# Edits to an antibody Fv directed at an Alcaligenaceae ferredoxin

Target, a ferredoxin from Alcaligenaceae: MSDAQDSHVVNVMPADWRFEAGPGEALVGAAARAGIRLPASCRNGTCRTCMCALVEGEVAYPGGRPGLTAEEMQEGWILPCVARARTDLRIEVPDAAPLEIAPPRPIMTGPRR

Starting antibody Fv: VH: QVQLVQSGAEMKKPGASVKVSCKASGYTSTRSEIHWVRQAPGQGLEWMGWILGLFGSPNYAQKFQDWVTMTRDTSINTAYMELRLRSDDTAVYYCARNNIKLSPGTIGDWGQGTLVTVSS VL: DIQMTQSPSFLSASVGDRVTITCRASQGIDKYLAWYQQKPGKAPKLLIYAASNLQRGVPSRFGGSGSGTEFTLTISSLQPEDFATYYCQQRYRTPYTFGPGTKVEIK

In silico complex, binder last:
């Protein structure tokens, strides 16, 4: 496919931060690139440490089924370490924090477009 | 399909608290955010805060942070807004939700409103 | 907090007129702007979301445009049922503030 880069805006609540997630980019990695730490441990979707709530939008799992039951996915639980944004998202991540980096840039987003 | 039904009108004195309920019927999703918006008589709309999805994280406008508590009981699909009242808090209080299927990112469904009257 | 203003505060118009209402944000909000219609004694009704998208069931005479800090709501041919108060709301950053409203009355 020759589609343009379909970046999506991800709004992290309750902190009210925004970061962009590129095509094929797992949400944990996209957040880290923007200076936001989402909870993560295993990176392969099995440990559930990254589990957060999808408030708005849709995700996909191109690497196959995540470590969530069908009922959990229906309720809106997602695993950002392996999830990719299909649309703009709003996610609930109470434990999201700034990545430890050189001060003073704890919040990097100011989404455009 | 989805209806938000609020509790009935209340008359209170300054210093009392009111707890307004907002019951969702016709839907099974637990991930929708619930917003609370008020409107004083003859005035515009004022966003008070929201309570989020499955974790139930509240987020309040700073003006209300020490005065309001928003909660939800997902087992009965009901959200609550409790406010410690001052004399200028007479208003209609609305609950509303983000309708992910119809208008992602915006408030699409509103309750009928609950009039709270504060009088000495 | 992002402050929202609307102009005009009030307008008087006849059935069939084209009506334009503007909304201005105190800082850039991208396209995260909604428009609502409210009639007396009723809850607000969503008309436009994400600045320009018409909500399902809203007549095509309503249109929205803009991005950043300047937004417009247009009613191309005013109908009797369109006499109401119209509010914009930014959805970019909490608190999700509303504009003060524009009351549209029959001339």
């Amino acid at each position: 496919m020759s589609d343009a880069q379909d970046s999506h805006v991800v709004n992290v609540m309750p902190a009210d931060w925004r970061f962009e997630a590129g095509p094929g980019e797992a949400l944990v990695g996209a957040a880290a690139r923007a200076g936001i730490r989402l909870p993560a441990s295993c990176r392969n979707g099995t440990c559930r440490t990254c589990m957060c709530a999808l408030v708005e939008g849709e995700v996909a799992y191109p690497g196959g089924r995540p470590g969530l039951t069908a009922e959990e996915m229906q309720e809106g639980w997602i695993l950002p370490c392996v999830a990719r944004a299909r649309t703009d998202l709003r996610i609930e991540v109470p434990d999201a924090a700034p990545l430890e980096i050189a001060p003073p840039r704890p919040i990097m987003t100011g989404p455009r477009r | 399909q989805v209806q938000l039904v609020q509790s009935g009108a209340e008359m209170k004195k300054p210093g009392a608290s009111v707890k307004v309920s907002c019951k969702a019927s016709g839907y099974t999703s637990t991930r929708s955010e619930i917003h609370w918006v008020r409107q004083a008589p003859g005035q515009g709309l004022e966003w008070m805060g929201w309570i989020l999805g499955l974790f139930g994280s509240p987020n309040y406008a700073q003006k209300f942070q020490d005065w309001v508590t928003m909660t939800r009981d997902t087992s009965i699909n009901t959200a609550y807004m409790e406010l410690r009242l001052r004399s200028d808090d007479t208003a209609v209080y609305y609950c509303a939700r983000n309708n992910i299927k119809l208008s992602p990112g915006t408030i699409g469904d509103w309750g009928q409103g609950t009039l709270v009257t504060v009088s000495s | 907090d992002i402050q929202m203003t609307q102009s005009p505060s009030f307008l008087s118009a006849s059935v069939g007129d084209r009506v334009t209402i503007t909304c201005r944000a105190s800082q850039g909000i991208d396209k995260y702007l909604a428009w609502y219609q409210q009639k007396p004694g009723k809850a607000p009704k969503l008309l436009i979301y994400a600045a320009s998208n018409l909500q399902r069931g809203v007549p095509s005479r309503f249109g929205g445009s803009g991005s950043g800090t300047e937004f417009t709501l247009t009613i191309s041919s005013l109908q009797p049922e369109d006499f109401a108060t119209y509010y914009c709301q930014q959805r970019y950053r909490t608190p999700y503030t509303f504009g003060p409203g524009t009351k549209v009355e029959i001339k």

Binder residues are marked HC (heavy chain) or LC (light chain), and unmarked residues belong to the target. Numbering is sequential along each chain rather than by an antibody scheme. All structures, and all judgements of whether binding rose, fell or held, were computed rather than measured.

The site spanned several strands and their adjoining loops. In the starting model, CDR-H2 lay against Met13, Cys52, Ala53, Trp77 and Pro94 and hydrogen-bonded to Glu92. In CDR-H1, HC Glu33 formed a salt bridge with Arg90 and sat close to Glu56. CDR-H3 hydrogen-bonded to Glu56, and CDR-L3 to Asp16 and Arg18. Each mutant was built on, and compared with, the best design at that point, called the reference.

## LC Y96D

LC Y96D was predicted to make the Fv bind no differently. LC Tyr96, in CDR-L3, had only grazed Asn11, Met13, Asp16 and Arg90, and the shorter aspartate made no lasting contact, even with the oppositely charged Arg90. The ring probably contributed little in this pose. The starting design remained the reference.

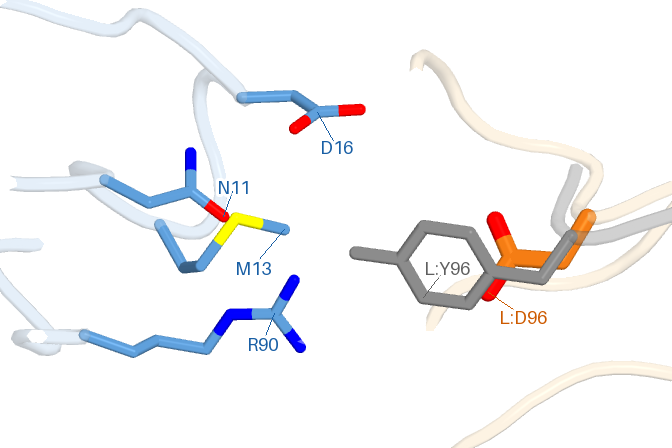
LC Y96D near Asn11, Met13, Asp16 and Arg90, with the old side chain in gray, the new one in orange and target residues in blue. Dashes in these pictures mark polar contacts in a single prediction; the description keeps to bonds found in a majority of the models.

## HC I100V

In terms of modelled binding, HC I100V left the Fv on par with the reference. Isoleucine and valine both brushed Val55, Glu56 and Gly57 from CDR-H3, so removing one carbon seemed to cost nothing at so loose a contact. The edit was not kept.

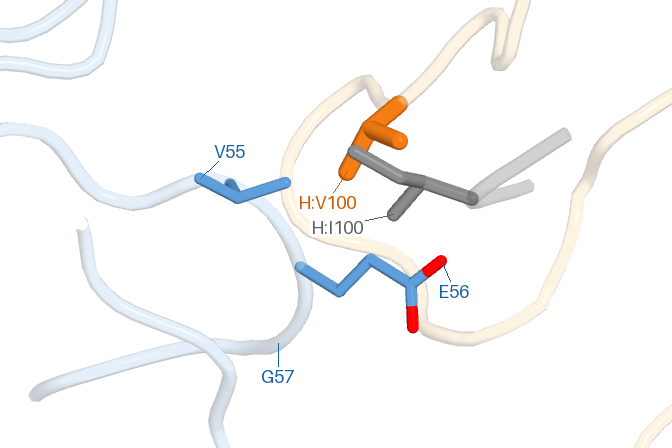
HC I100V beside Val55, Glu56 and Gly57.

## HC L52Y + N59D

When HC L52Y + N59D was introduced, predicted affinity fell sharply, and the Fv could no longer be placed reliably on the target. Both positions lay in CDR-H2, where HC Leu52 had rested against Met13 and Glu92 and HC Asn59 had skimmed Met13 and Pro14. Tyrosine may have been too large for the leucine's space, but the added negative charge could also have contributed. The pair was discarded.

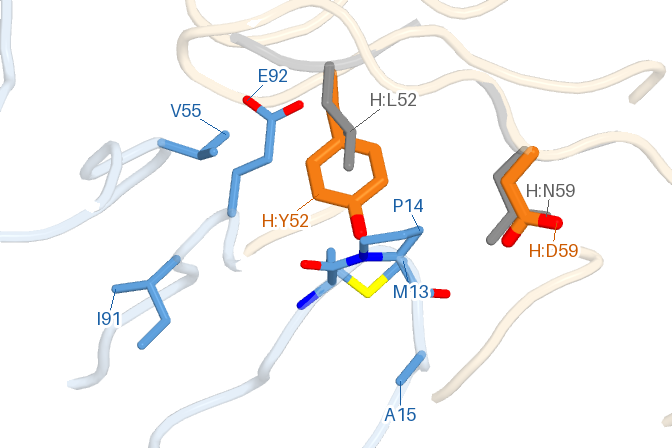
HC L52Y + N59D laid onto the reference pose, near Met13, Pro14, Val55 and Glu92.

## HC P58T + LC Y92W

HC P58T + LC Y92W was expected to improve binding, and this mutant became the reference. Neither proline nor threonine at HC 58 engaged the target steadily, while LC Trp92 reproduced the tyrosine's packing and backbone hydrogen bond with Arg18. Elsewhere, HC Trp50 shifted from Arg90 to Pro14, HC Pro104 shifted from Glu56 to Arg90, and LC Thr94 lost a hydrogen bond to Asp16. These exchanges did not clearly explain the gain, although replacing proline may have let the CDR-H2 backbone settle differently.

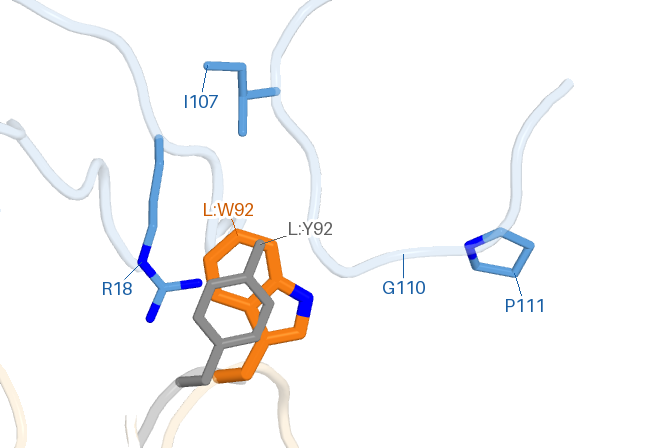
LC Y92W with Arg18, Ile107, Gly110 and Pro111.

## HC P104H + LC W92D

According to the prediction, HC P104H + LC W92D made the Fv worse at holding the target. HC Pro104, in CDR-H3, had lain against Asp88 and Arg90, and histidine kept neither contact. LC Asp92 retained the backbone hydrogen bond to Arg18 but traded ring packing for a salt bridge. That charge pair apparently did not offset the lost packing, though either edit could have been responsible. Neither was retained.

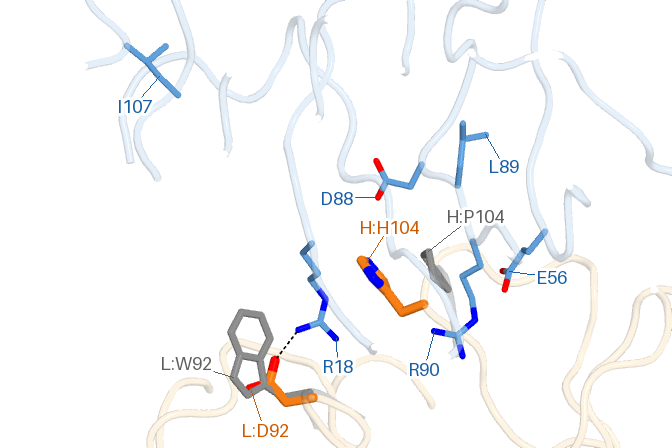
HC P104H + LC W92D with Arg18, Glu56, Asp88 and Arg90.

## LC W92F

LC W92F appeared inconsequential for modelled binding. Phenylalanine lay against Arg18 as tryptophan had, and the backbone hydrogen bond persisted. Aromatic faces pair well with arginine's flat, charged group, and a single ring seemed sufficient here. The reference kept tryptophan.

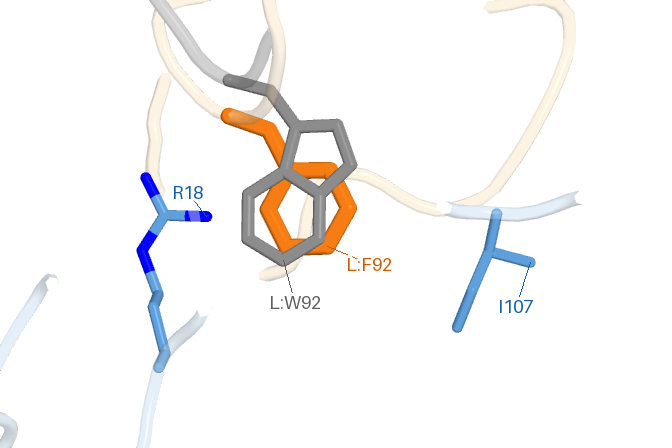
LC W92F beside Arg18 and Ile107.

## HC I100M

With HC I100M, the Fv was computed to bind about as well as before. The longer, more flexible methionine made only the same glancing contact with Glu56, while HC Arg31 gained contact with Glu75. Position HC 100 again seemed peripheral, and the edit was set aside.

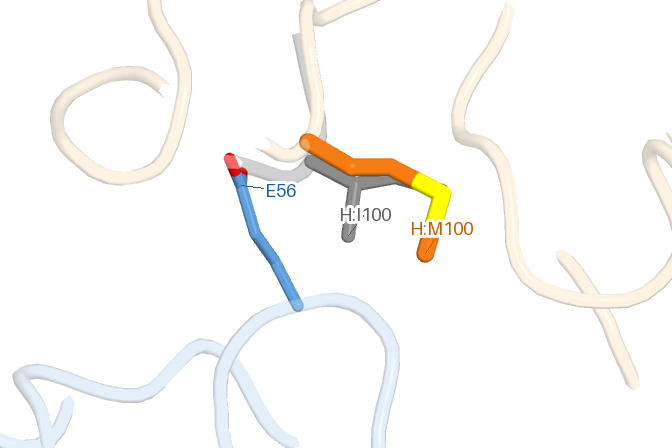
HC I100M next to Glu56.

## HC L54F + LC Y96Q

For predicted binding, HC L54F + LC Y96Q made the Fv inferior to the reference. HC Leu54 had fitted against Ala53, Gly76 and Trp77 while its backbone hydrogen-bonded to Glu92. Phenylalanine kept that packing and reached Glu75, but the hydrogen bond disappeared, as did the one from HC Gly56. HC Phe55 also lost Cys52, suggesting that the larger ring had displaced the loop tip.

LC Gln96 failed to preserve the hydrogen bond that tyrosine made to Arg90 in this reference. New hydrogen bonds from other LC residues to Asp16, Asp88 and Arg90 evidently did not compensate, and both edits were dropped.

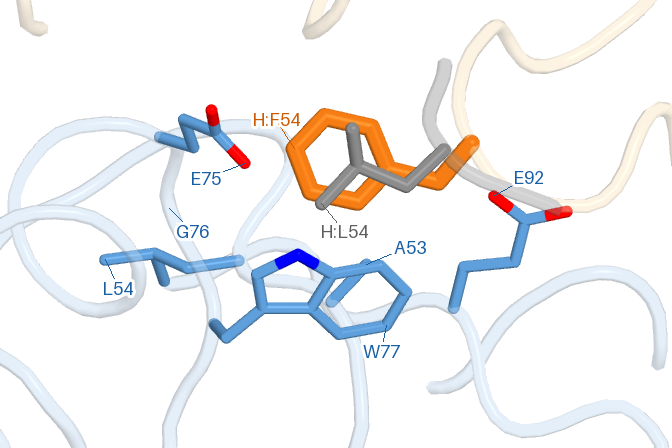
HC L54F among Ala53, Glu75, Gly76, Trp77 and Glu92.

## HC R31T + L52Y

With HC R31T + L52Y in place, computed affinity dropped steeply and no dependable binding pose emerged. HC Arg31 had contacted Gly76, and HC Leu52 had contacted Met13 and Glu92. Because L52Y had now accompanied a large loss with two different partners, crowding by tyrosine was the likeliest explanation, although it was not tested alone. The reference stood.

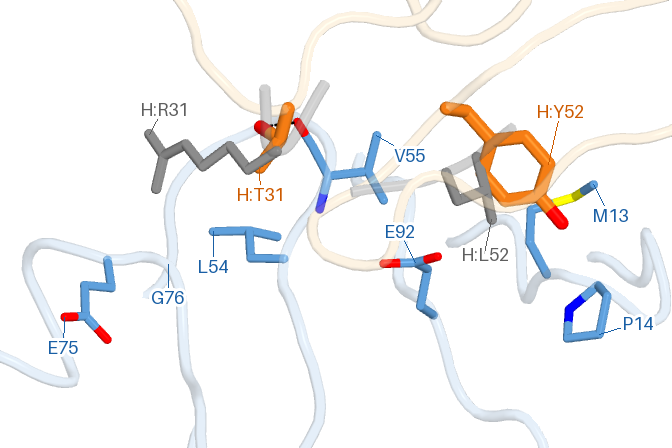
HC R31T + L52Y with Met13, Val55, Gly76 and Glu92.

## HC E33Y

HC E33Y was expected to weaken binding greatly and was rejected. HC Glu33 had lain against Arg90 and formed a salt bridge with it, whereas the mutant had no well-defined position on the target. A rigid ring may not have fitted the space by Val55, Glu56 and Arg90. This result alone could not show whether the lost charge also mattered.

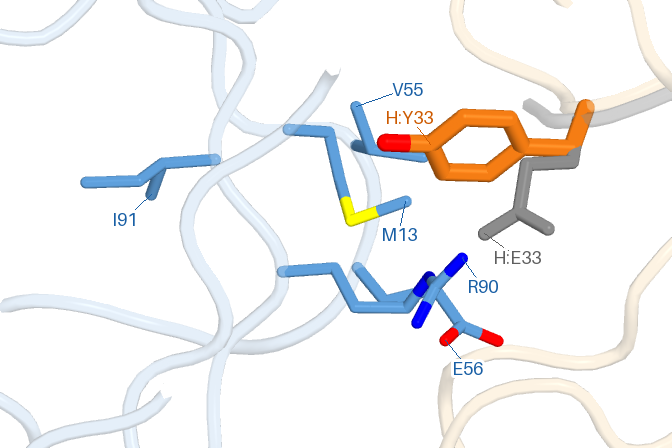
HC E33Y laid onto the reference pose, near Met13, Val55, Glu56 and Arg90.

## HC E33Y + N98K

The prediction made HC E33Y + N98K far worse at holding the target, again without a trustworthy pose. HC Asn98, in CDR-H3, had packed against Glu56 and hydrogen-bonded to it. Lysine could in principle pair with that glutamate, but it did not rescue the tyrosine. Since E33Y alone had caused a large loss, the discarded pair revealed little about N98K.

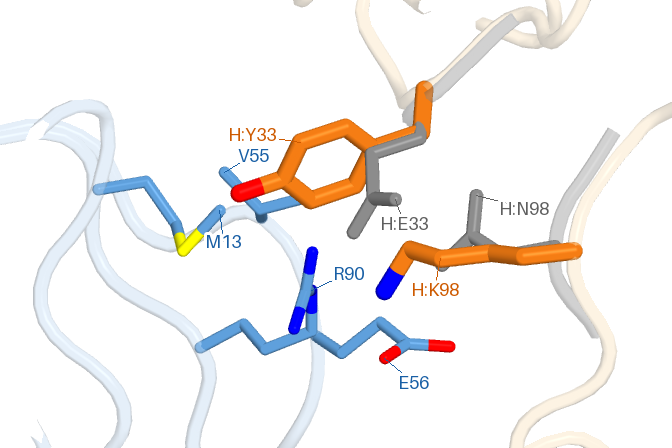
HC E33Y + N98K laid onto the reference pose, near Val55, Glu56 and Arg90.

## HC S32I + E33R

HC S32I + E33R appeared highly detrimental to predicted binding, leaving the arrangement of the complex uncertain. HC Ser32 had made no steady target contact. Arginine at HC 33 put a long, positive side chain where glutamate had met Arg90, so both crowding and repulsion were plausible. An effect of isoleucine on the shape of CDR-H1 could not be excluded, and neither edit was kept.

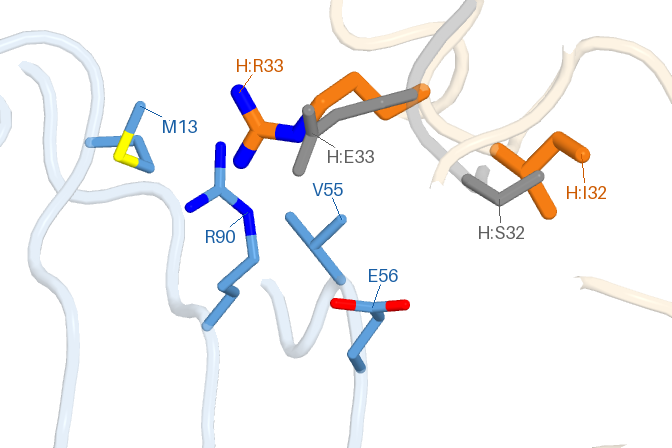
HC S32I + E33R laid onto the reference pose, near Val55, Glu56 and Arg90.

## HC L54F + G56S

HC L54F + G56S was computed to make the Fv bind worse and was not adopted. HC Phe54 contacted Ala53 and Trp77 but not Gly76, and both edited positions lost their backbone hydrogen bonds to Glu92. HC Trp50, Leu52 and Phe55 also lost contact with Pro14, Met13 and Cys52, respectively. Much of this repeated the earlier L54F mutant, implicating the ring, although serine may also have disturbed a turn suited to glycine.

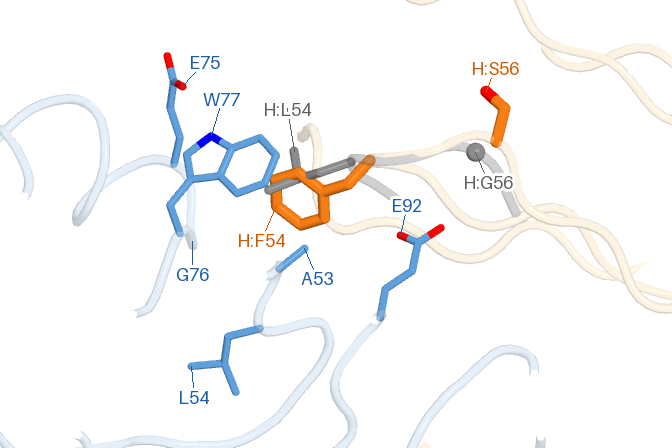
HC L54F + G56S with Ala53, Gly76, Trp77 and Glu92.

## HC F55G + I100T

In terms of predicted binding, HC F55G + I100T was far inferior to the reference, and no convincing complex was obtained. HC Phe55 had nestled among Cys52, Ala53, Trp77, Glu92 and Pro94, and glycine removed the whole ring from this largely nonpolar patch. That was the probable cause, since HC Ile100 only grazed Glu56 and had tolerated other replacements. The pair was rejected.

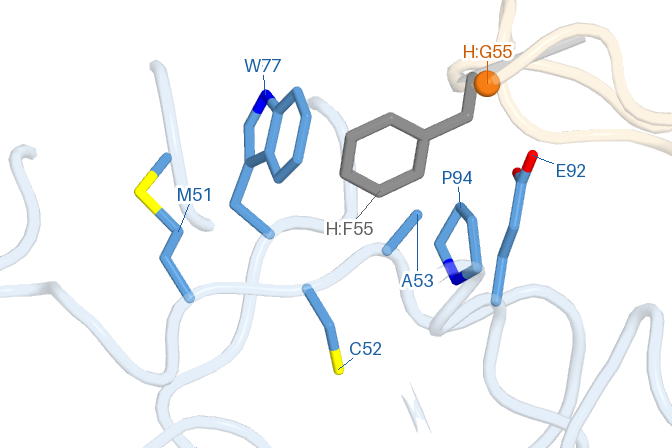
HC F55G among Met51, Cys52, Ala53, Trp77, Glu92 and Pro94.

## HC R31S

When HC R31S was introduced, predicted affinity held. Serine gave up the arginine's contact with Gly76 and instead hydrogen-bonded to the backbone of target Leu54, while HC Pro104 moved from Arg90 to Glu56. Neither length nor positive charge seemed necessary at HC 31, and the reference was unchanged.

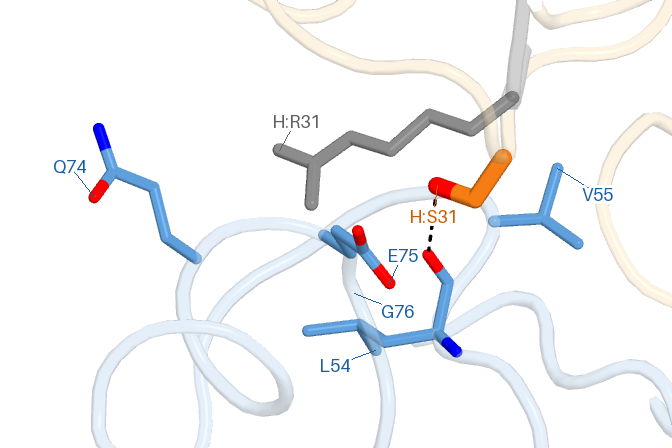
HC R31S near target Leu54, Glu75 and Gly76.

## LC W92Y

LC W92Y was expected to leave binding as it was, and tryptophan stayed in the reference. The restored tyrosine made the same packing and backbone hydrogen bond with Arg18. Because this mutant differed from the start only by HC P58T, it suggested that the earlier gain owed more to that edit than to LC Y92W.

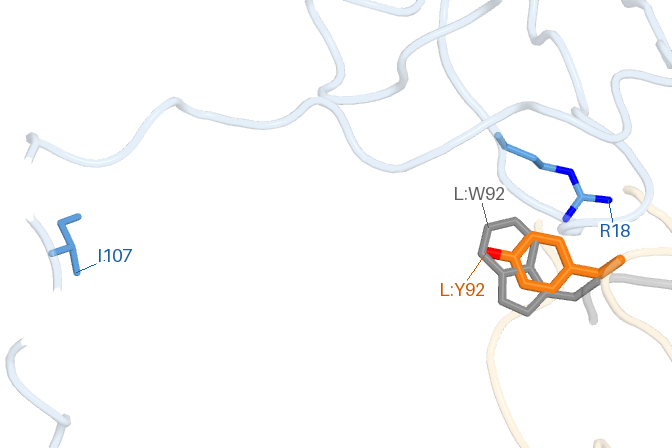
LC W92Y beside Arg18 and Ile107.

## HC L102T

According to the prediction, HC L102T made the Fv better at holding the target, and it was carried forward. HC Leu102, in CDR-H3, had only brushed Glu56, and threonine made no steady contact. HC Glu33 gained packing against Val55. The contacts offered little explanation, though a smaller, polar residue may have suited a loop bordering the acidic Glu56.

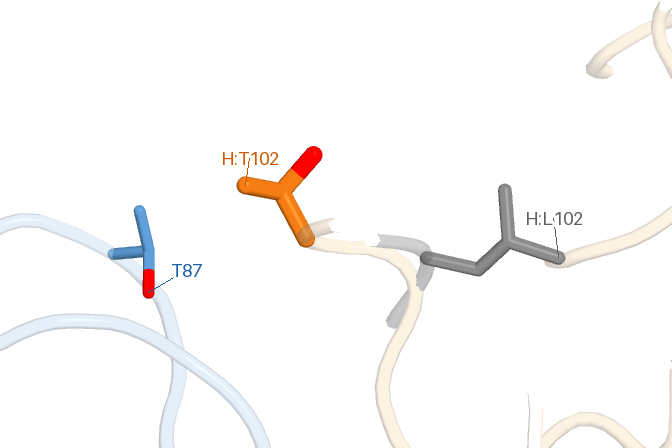
HC L102T near Thr87, with the previous binder laid onto the new pose.

## HC E33T + I100V

HC E33T + I100V appeared strongly beneficial to modelled binding and became the reference. HC Thr33 only grazed Val55, giving up the salt bridge to Arg90 but also removing a negative charge from beside Glu56. HC Val100 remained peripheral. HC Trp50 regained Arg90, and HC Asn59 packed against Pro14 and hydrogen-bonded to its backbone, while HC Thr30 and Arg31 lost their contacts with Glu75 and target Leu54, respectively.

I100V had been neutral in the starting design, so E33T was the likelier source of the gain, although it was not isolated. The salt bridge was evidently dispensable, which pointed to bulk as the problem with tyrosine and arginine at HC 33.

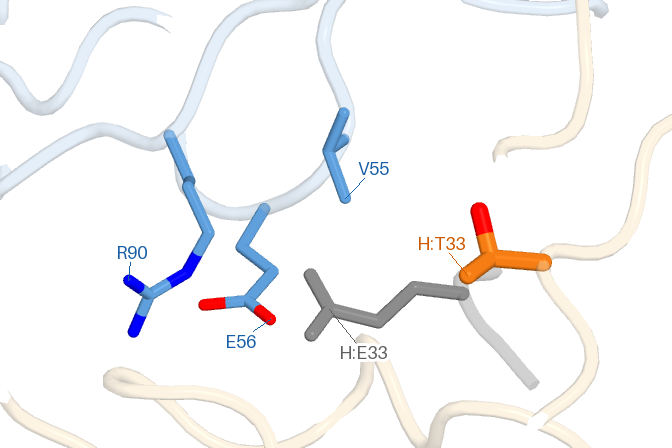
HC E33T with Val55, Glu56 and Arg90.

## The final design and what the target favored

The best design carried HC E33T + P58T + I100V + L102T and LC Y92W. It was predicted to bind far better than the start, with a confidently modelled interface.

Final Fv: VH: QVQLVQSGAEMKKPGASVKVSCKASGYTSTRSTIHWVRQAPGQGLEWMGWILGLFGSTNYAQKFQDWVTMTRDTSINTAYMELRLRSDDTAVYYCARNNVKTSPGTIGDWGQGTLVTVSS VL: DIQMTQSPSFLSASVGDRVTITCRASQGIDKYLAWYQQKPGKAPKLLIYAASNLQRGVPSRFGGSGSGTEFTLTISSLQPEDFATYYCQQRWRTPYTFGPGTKVEIK

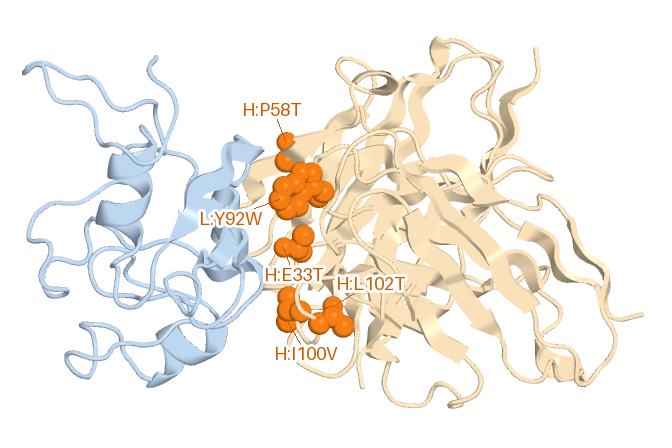
The final complex, with the target in pale blue, the binder in pale orange and side chains that differ from the start as orange spheres.

The predictions favored preserving CDR-H2 as the core of the interface. This meant leucines at HC 52 and 54, the ring of HC Phe55 against Cys52, Ala53, Trp77 and Pro94, and hydrogen bonds from HC 54 to 57 holding Glu92. HC Trp50 and Asn59 extended that core to Met13, Arg90 and Pro14, with threonine apparently preferred to proline at HC 58. Mutants that put an aromatic ring at HC 52 or 54, or removed the one at HC 55, all fared worse, though each carried a second edit.

Near Val55, Glu56 and Arg90, the models favored a small, neutral residue at HC 33 and threonine over leucine at HC 102. In the final model, Glu56 was held by hydrogen bonds from HC Asn98 and Gly105 and a salt bridge from LC Arg91. Any of the three aromatic residues tried at LC 92 suited Arg18, while LC Thr94, Tyr96 and Tyr32 hydrogen-bonded to Asp16, Arg90 and Asp88, respectively. HC 31 and 100 tolerated some variation. Above all, the predictions argued against bulk at HC 33, against disturbing the CDR-H2 tip, and against assuming that a salt bridge improves binding, particularly where a like charge lies beside it.